The target was a DUF2200 domain-containing protein from Prevotellaceae.

Target sequence: MNVFEMKFAKVFPMLIAKAERKGRTREEVYELTEWLTGYSSDELDHLLNSDTTYGEFFDRAPRMNPARMNVKGRICGVRIEEIEDPKMRDMRVLDKLVDELAKGKPVEKILNL

Starting binder sequence: SNNMTPEEREQYRKELIEFMAELKQMIAELKEKAKKAKGKERRKTRARLLYPIDLLRDVEDAYRDYFVNQ

Predicted starting complex, target first:
């Protein structure tokens, strides 16, 4: 079993909790996630009440943002730009966005807006 | 925040405990697989450990924040 077989409804709240622990908001995590995947906030809420796996969440994304290829650097010792598997890379991009948020960066700076 | 009912809070506690157990089991299985693997396969298996270890830390942090650090 791998992390992509786990439920989105189990994994995604941990990202939210990570941000909230540092004084950020659920809404900010949604904003980053919507930018990355093209899901709406209503679609994310629906997924949180479903049996959708974390892998299916990425596979079914309405539109993975091409600008995500500009996200670089390390997350937990892993250099994102060196990840070969595209789905693993996209998962680590989301981790990186949330980590930057938790470290205090404003959403517009994280997303280079 | 802490706007959960007592029933919701207890359900969340159970869910976190189950999730930690699932992640610990996944990590243990990958570690045993890596011990038996050689060369490229060992490196691939060890690389697969990184995400569940990171995720387990996040779940443990959430549990501590909601149910230990008051």
């Amino acid at each position: 079993m791998n992390v992509f077989e786990m439920k989105f409804a189990k994994v995604f709240p941990m990202l939210i909790a990570k941000a909230e622990r540092k004084g950020r908001t659920r809404e900010e995590v949604y904003e980053l996630t919507e930018w990355l995947t093209g899901y709406s906030s209503d679609e994310l809420d629906h997924l949180l009440n479903s049996d959708t796996t974390y892998g299916e969440f990425f596979d079914r994304a309405p539109r993975m943002n091409p600008a995500r290829m500009n996200v670089k650097g390390r997350i937990c010792g892993v250099r994102i730009e060196e990840i070969e598997d595209p789905k693993m890379r996209d998962m680590r991009v989301l981790d990186k966005l949330v980590d930057e948020l938790a470290k205090g960066k404003p959403v517009e700076k994280i997303l280079n807006l | 925040s802490n706007n959960m009912t007592p029933e919701e809070r207890e359900q969340y506690r159970k869910e976190l405990i189950e999730f930690m157990a699932e992640l610990k089991q996944m990590i243990a299985e990958l570690k045993e697989k890596a011990k038996k693997a050689k060369g490229k396969e060992r490196r691939k298996t060890r690389a697969r450990l990184l995400y569940p270890i990171d995720l387990l830390r996040d779940v443990e942090d959430a549990y501590r924040d909601y149910f230990v650090n008051q």

Every structure and binding effect described here was predicted by computation, not measured.

## Design 1: Glu22Ser and Leu55Val

The binder mutations Glu22Ser and Leu55Val together scored far below the starting design. Glu22, in the binder's first helix, had formed a salt bridge with target Lys10, while Leu55, in the second, had rested against target Val11 and Met14. The mutant could not be placed reliably on the target. Losing the charge or shortening the hydrophobic side chain could each have contributed.

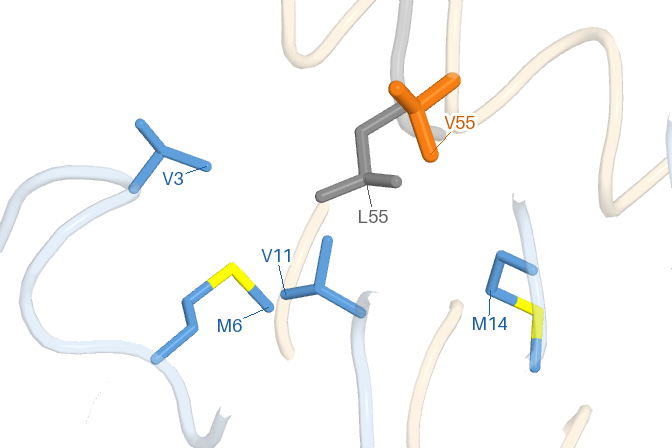
Binder Leu55Val is shown near target Val3, Met6, Val11 and Met14, with the old side chain gray, the new one orange and target residues blue. Each close-up shows one of several predicted models, with close polar atoms joined by dashes; the text follows the consensus of the predictions, so the two can differ.

## Design 2: Tyr12Met and Phe19Glu

Tyr12Met with Phe19Glu was predicted to weaken binding greatly relative to the start. In the first helix, Tyr12 had only grazed target Met14, but Phe19 had covered target Met6, Lys10, Val11 and Met14. No dependable bound structure emerged. Putting a carboxylate against this largely nonpolar patch was a plausible cause, although Phe19Glu was not tested alone.

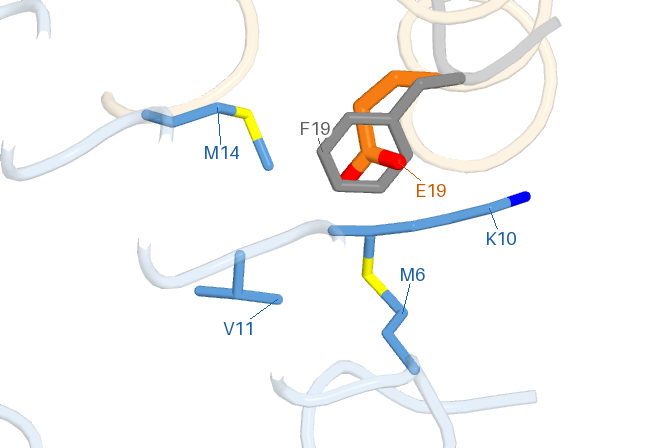
Binder Phe19Glu is shown with target Met6, Lys10, Val11 and Met14.

## Design 3: Tyr12Met and Met26His

Pairing Tyr12Met with Met26His gave a design that scored below the start. Met12 made no lasting contact. Met26, in the first helix, had lain against target Met1, Asn2 and Met6; histidine lost Met6 but added a hydrogen bond to the Met1 backbone. That bond may not have repaid the lost nonpolar contact, though either mutation could have been responsible.

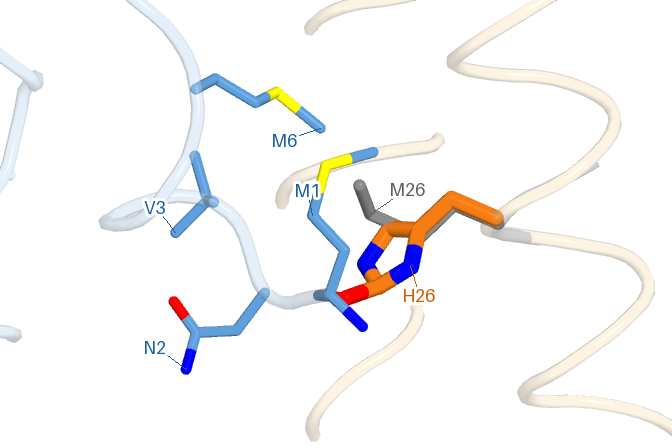
Binder Met26His is shown with target Met1, Asn2, Val3 and Met6.

## Design 4: Met26Val

Met26Val alone was disfavored by the calculation, leaving the start as the best design so far. Valine still touched target Met1 but no longer reached Asn2 or Met6, suggesting that methionine's length was useful in this setting.

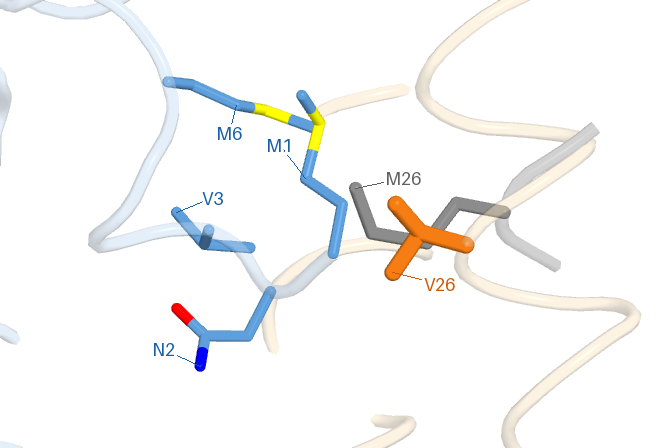
Binder Met26Val is shown beside target Met1, Asn2, Val3 and Met6.

## Design 5: Glu22Gln and Leu23His

With Glu22Gln and Leu23His, the binder was predicted to bind much more weakly than the start. The mutations removed the charge that paired with target Lys10 and put a polar ring where Leu23 had met target Met6. The modelled complex was too uncertain to show which mattered.

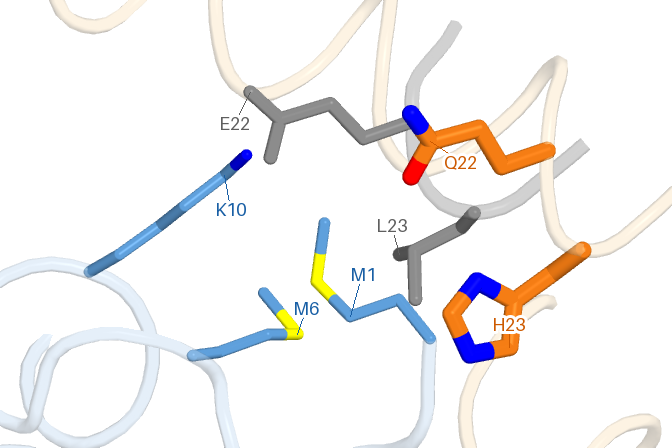
Binder Glu22Gln and Leu23His are shown with target Met1, Met6 and Lys10.

## Design 6: Val59Met

Val59Met, in the second helix, scored far below the start. Both side chains touched target Met14, but the surrounding contacts shifted. Binder Leu55 lost target Val11 and Met14, and binder Glu22 traded its salt bridge with target Lys10 for contact with Met6. The longer methionine probably disturbed a close fit, and a new salt bridge from binder Asp58 to target Lys18 apparently could not compensate.

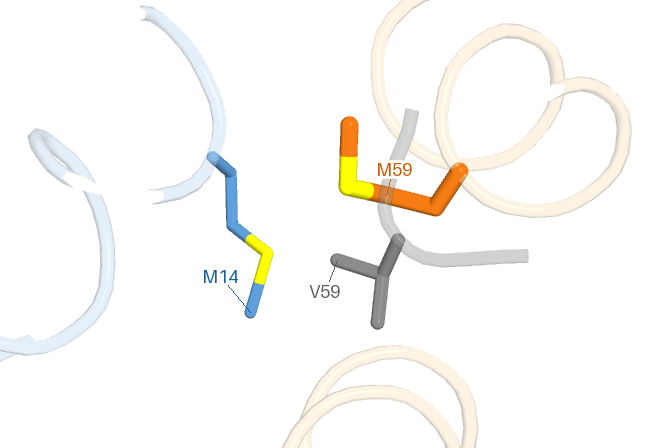
Binder Val59Met is shown beside target Met14.

## Design 7: Arg48His and Tyr51Trp

Arg48His and Tyr51Trp, both in the second helix, were together predicted to strengthen binding, and this became the best design so far. Tyr51 had sat against target Val3, Met91, Arg92 and Asp95, with a hydrogen bond to Asp95. Tryptophan, whose larger ring also carries a hydrogen-bond donor, preserved that bond and additionally reached target Met6, Val11 and Tyr54.

Arg48 had lacked a stable partner on the target, whereas His48 settled against target Phe4 and Met88. Binder Pro52 also gained contact with target Val3. Fuller coverage of this hydrophobic surface likely explained the gain, but the two mutations' shares could not be separated.

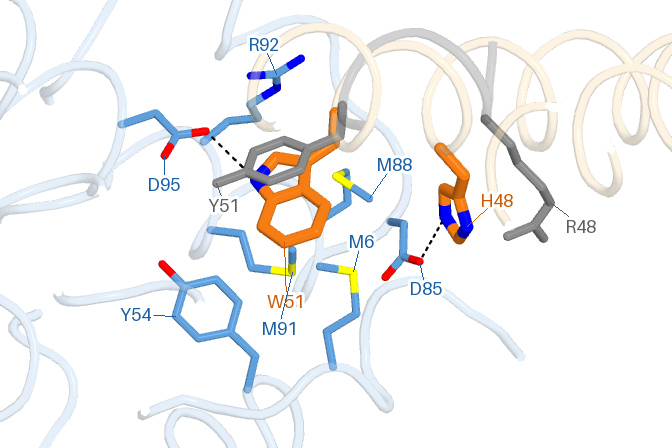
Binder Tyr51Trp and Arg48His are shown with target Met6, Tyr54, Asp85, Met88, Met91, Arg92 and Asp95.

## Design 8: Tyr66Asn

Adding Tyr66Asn to design 7 was computed to be favorable, and the mutation was carried forward. Neither residue at this position, late in the second helix, engaged the target consistently, so the contacts did not explain the result.

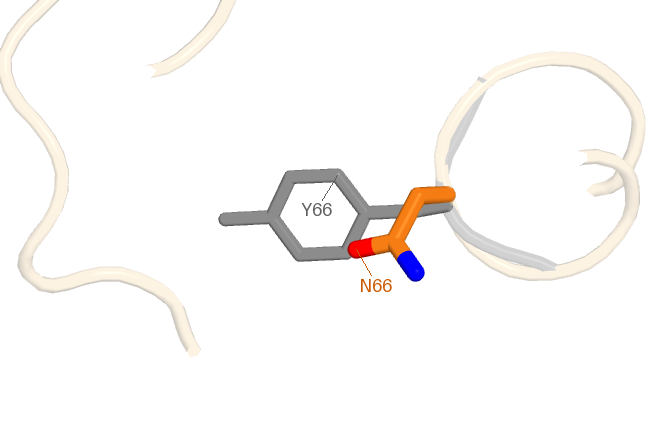
Binder Tyr66Asn is shown with no target residue close enough to draw.

## Design 9: Met26Val and Ala47Gln

Met26Val with Ala47Gln scored above design 8, and both were kept in the new best design so far. Ala47, in the second helix, had made no persistent contact, but glutamine hydrogen-bonded to the backbone of target Glu82 and Glu84. Val26 retained target Met1 and Met6 but lost Val3, and binder Phe19 lost target Met6.

Since Met26Val alone had been disfavored, the new hydrogen bonds were the likelier source of the gain. That earlier test used a different binder background, however, so this remained an inference.

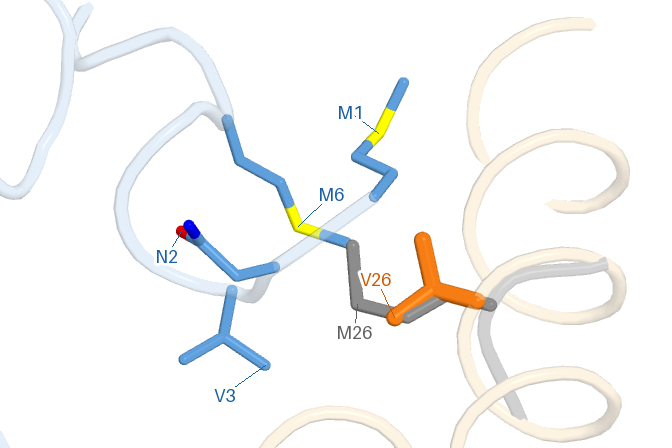
Binder Met26Val is shown near target Met1, Asn2, Val3 and Met6.

## Design 10: Ala62Val

Ala62Val scored about level with design 9 and was not kept. Alanine, in the second helix, had only brushed target Met14 and Arg21, while valine rested on target Ala17. Binder Phe19 and Glu22 gained target Met6 as Val26 lost it, and binder Asp61 met target Arg21. These rearrangements brought no clear predicted benefit.

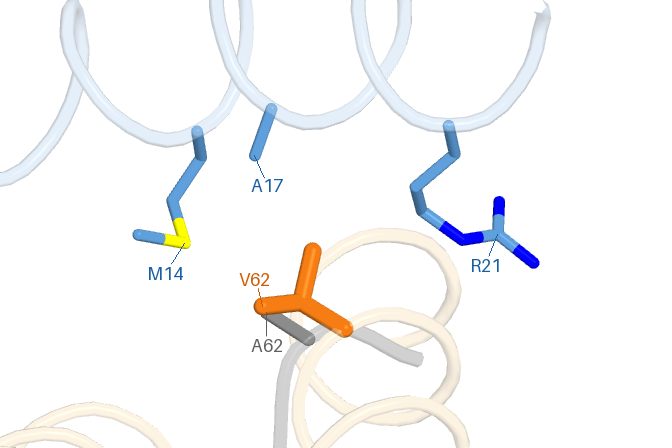
Binder Ala62Val is shown with target Met14, Ala17 and Arg21.

## Design 11: Asp61Asn

Predicted binding was essentially unchanged by Asp61Asn, so design 9 stood. Asparagine lay against target Arg21, which aspartate had scarcely reached, and binder Glu22 picked up target Met1. Closer contact may have offset the lost charge attraction, or the position may simply have mattered little.

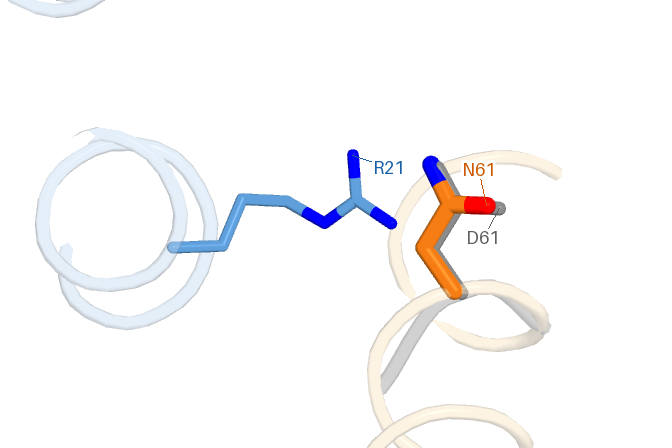
Binder Asp61Asn is shown beside target Arg21.

## Design 12: Leu23Met

Leu23Met was predicted to weaken binding relative to design 9 and was dropped. Methionine kept leucine's contact with target Met6, but binder Val26 lost target Met1 and Met6, and the backbone hydrogen bond linking binder Leu50 to target Arg92 disappeared. Binder Phe19 regained target Met6, and binder Asp58 formed a salt bridge with target Lys18. Even this conservative mutation seemed to shift the fit at a net cost.

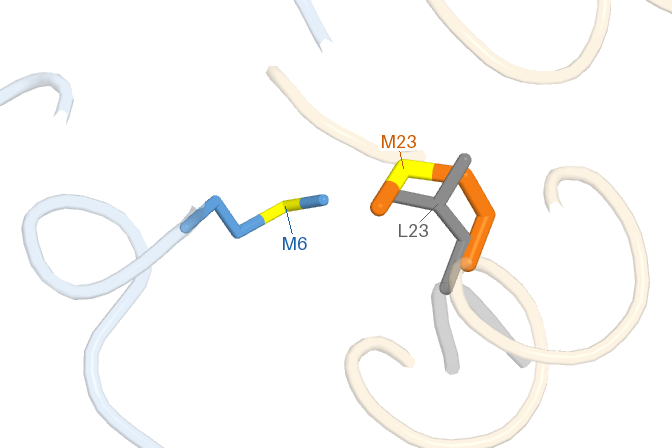
Binder Leu23Met is shown beside target Met6.

## Design 13: Glu18Asp and Lys44Arg

Glu18Asp with Lys44Arg was computed to be roughly neutral, and neither was retained. Position 18, in the first helix, had no regular target partner before or after. In the second helix, Arg44 turned lysine's contact with target Asp85 into a salt bridge. Competition from water often limits the value of such pairs and may have done so here.

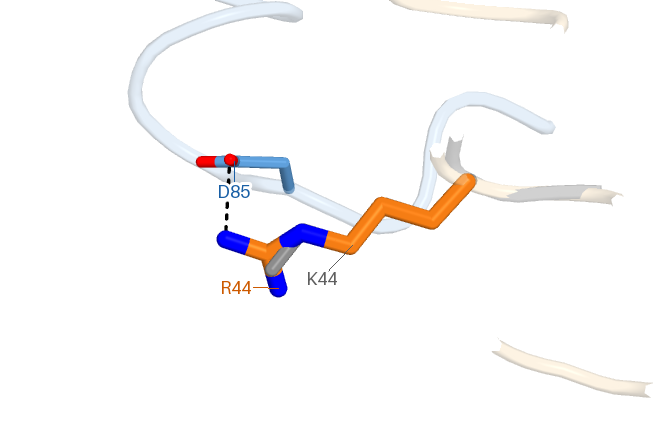
Binder Lys44Arg is shown beside target Asp85.

## Design 14: Glu32Ala

The calculation had no clear preference between Glu32Ala and design 9, which remained the best design so far. Neither side chain at this first-helix position held on to the target, consistent with that indifference, although binder Val26 lost its contact with target Met1.

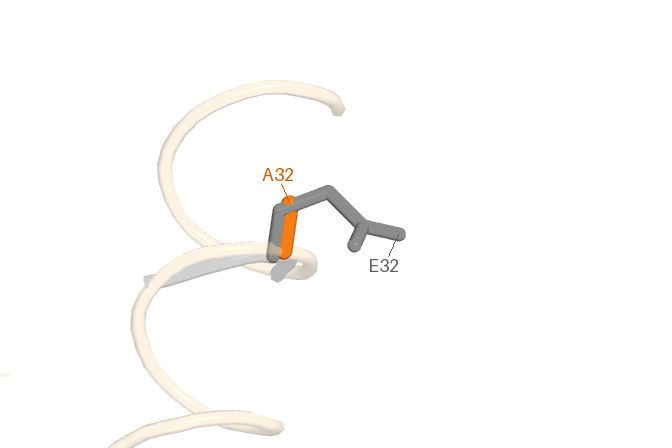
Binder Glu32Ala is shown with no target residue near enough to include.

## Design 15: Lys44Pro

Lys44Pro scored about the same as design 9 and was not adopted. The contact moved from target Asp85 to Glu84, and binder Gln47 gained target Ile83. Proline often disrupts helices, so its tolerance here suggested that this position made few demands.

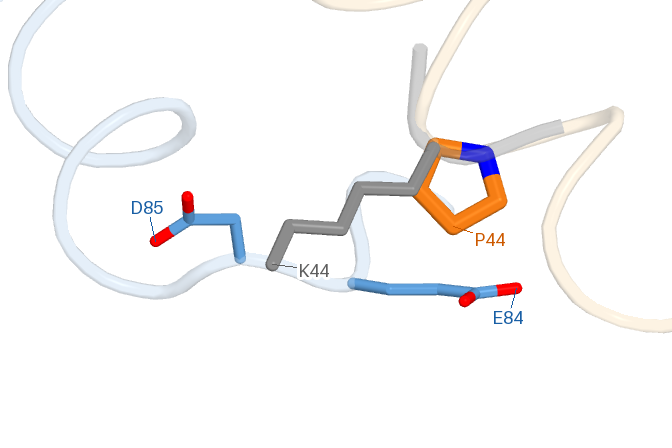
Binder Lys44Pro is shown with target Glu84 and Asp85.

## Design 16: Glu22Gln and Asp61Glu

Glu22Gln with Asp61Glu was predicted to bind about as tightly as design 9 and did not replace it. Gln22 gave up the salt bridge with target Lys10 and touched Met1, while the longer Glu61 made fuller contact with target Arg21. The bridge therefore appeared dispensable here, unless Glu61 compensated. This hinted that Leu55Val and Leu23His had driven the losses in designs 1 and 5, although the backgrounds differed.

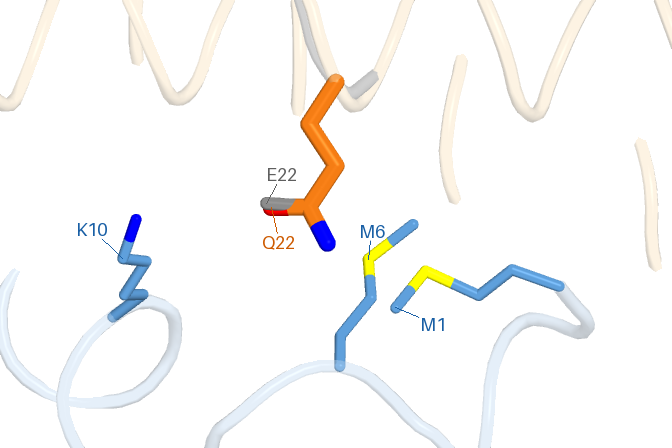
Binder Glu22Gln is shown with target Met1, Met6 and Lys10.

## The final design

Design 9 was the best overall and scored far above the start. It carried Met26Val, Ala47Gln, Arg48His, Tyr51Trp and Tyr66Asn, and its interface was predicted with confidence.

Final binder sequence: SNNMTPEEREQYRKELIEFMAELKQVIAELKEKAKKAKGKERRKTRQHLLWPIDLLRDVEDAYRDNFVNQ

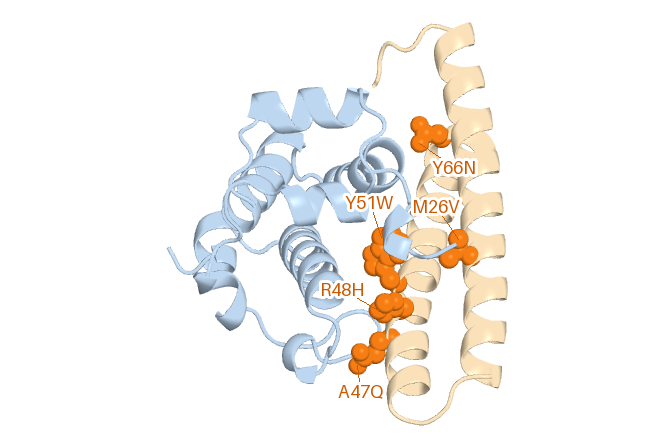
The final complex is shown with the target pale blue, the binder pale orange and side chains that differ from the start as orange spheres.

The predictions favored a closely fitted hydrophobic face across both binder helices. Leu16, Phe19, Leu23, Val26, Leu55 and Val59 together covered target Met1, Met6, Val11 and Met14. The favored pairing at binder positions 51 and 48 was a large aromatic side chain able to hydrogen-bond to target Asp95, with histidine against target Phe4 and Met88.

Polar contacts completed the modelled interface. Binder position 47 appeared to suit an amide long enough to reach the backbone of target Glu82 and Glu84. Binder Arg43, Asp54 and Asp65 formed salt bridges with target Glu84, Arg92 and Arg21, respectively, though none was tested by mutation. The changes tried at binder positions 18, 32, 44, 61 and 62 made little difference.

The calculation disfavored designs that put charged or polar residues at binder positions 19 or 23, shortened Leu55, or placed methionine at 23 or 59, with only the methionine mutations among these tested alone. Overall, it favored preserving the shape of that nonpolar face while extending contacts from positions 47, 48 and 51.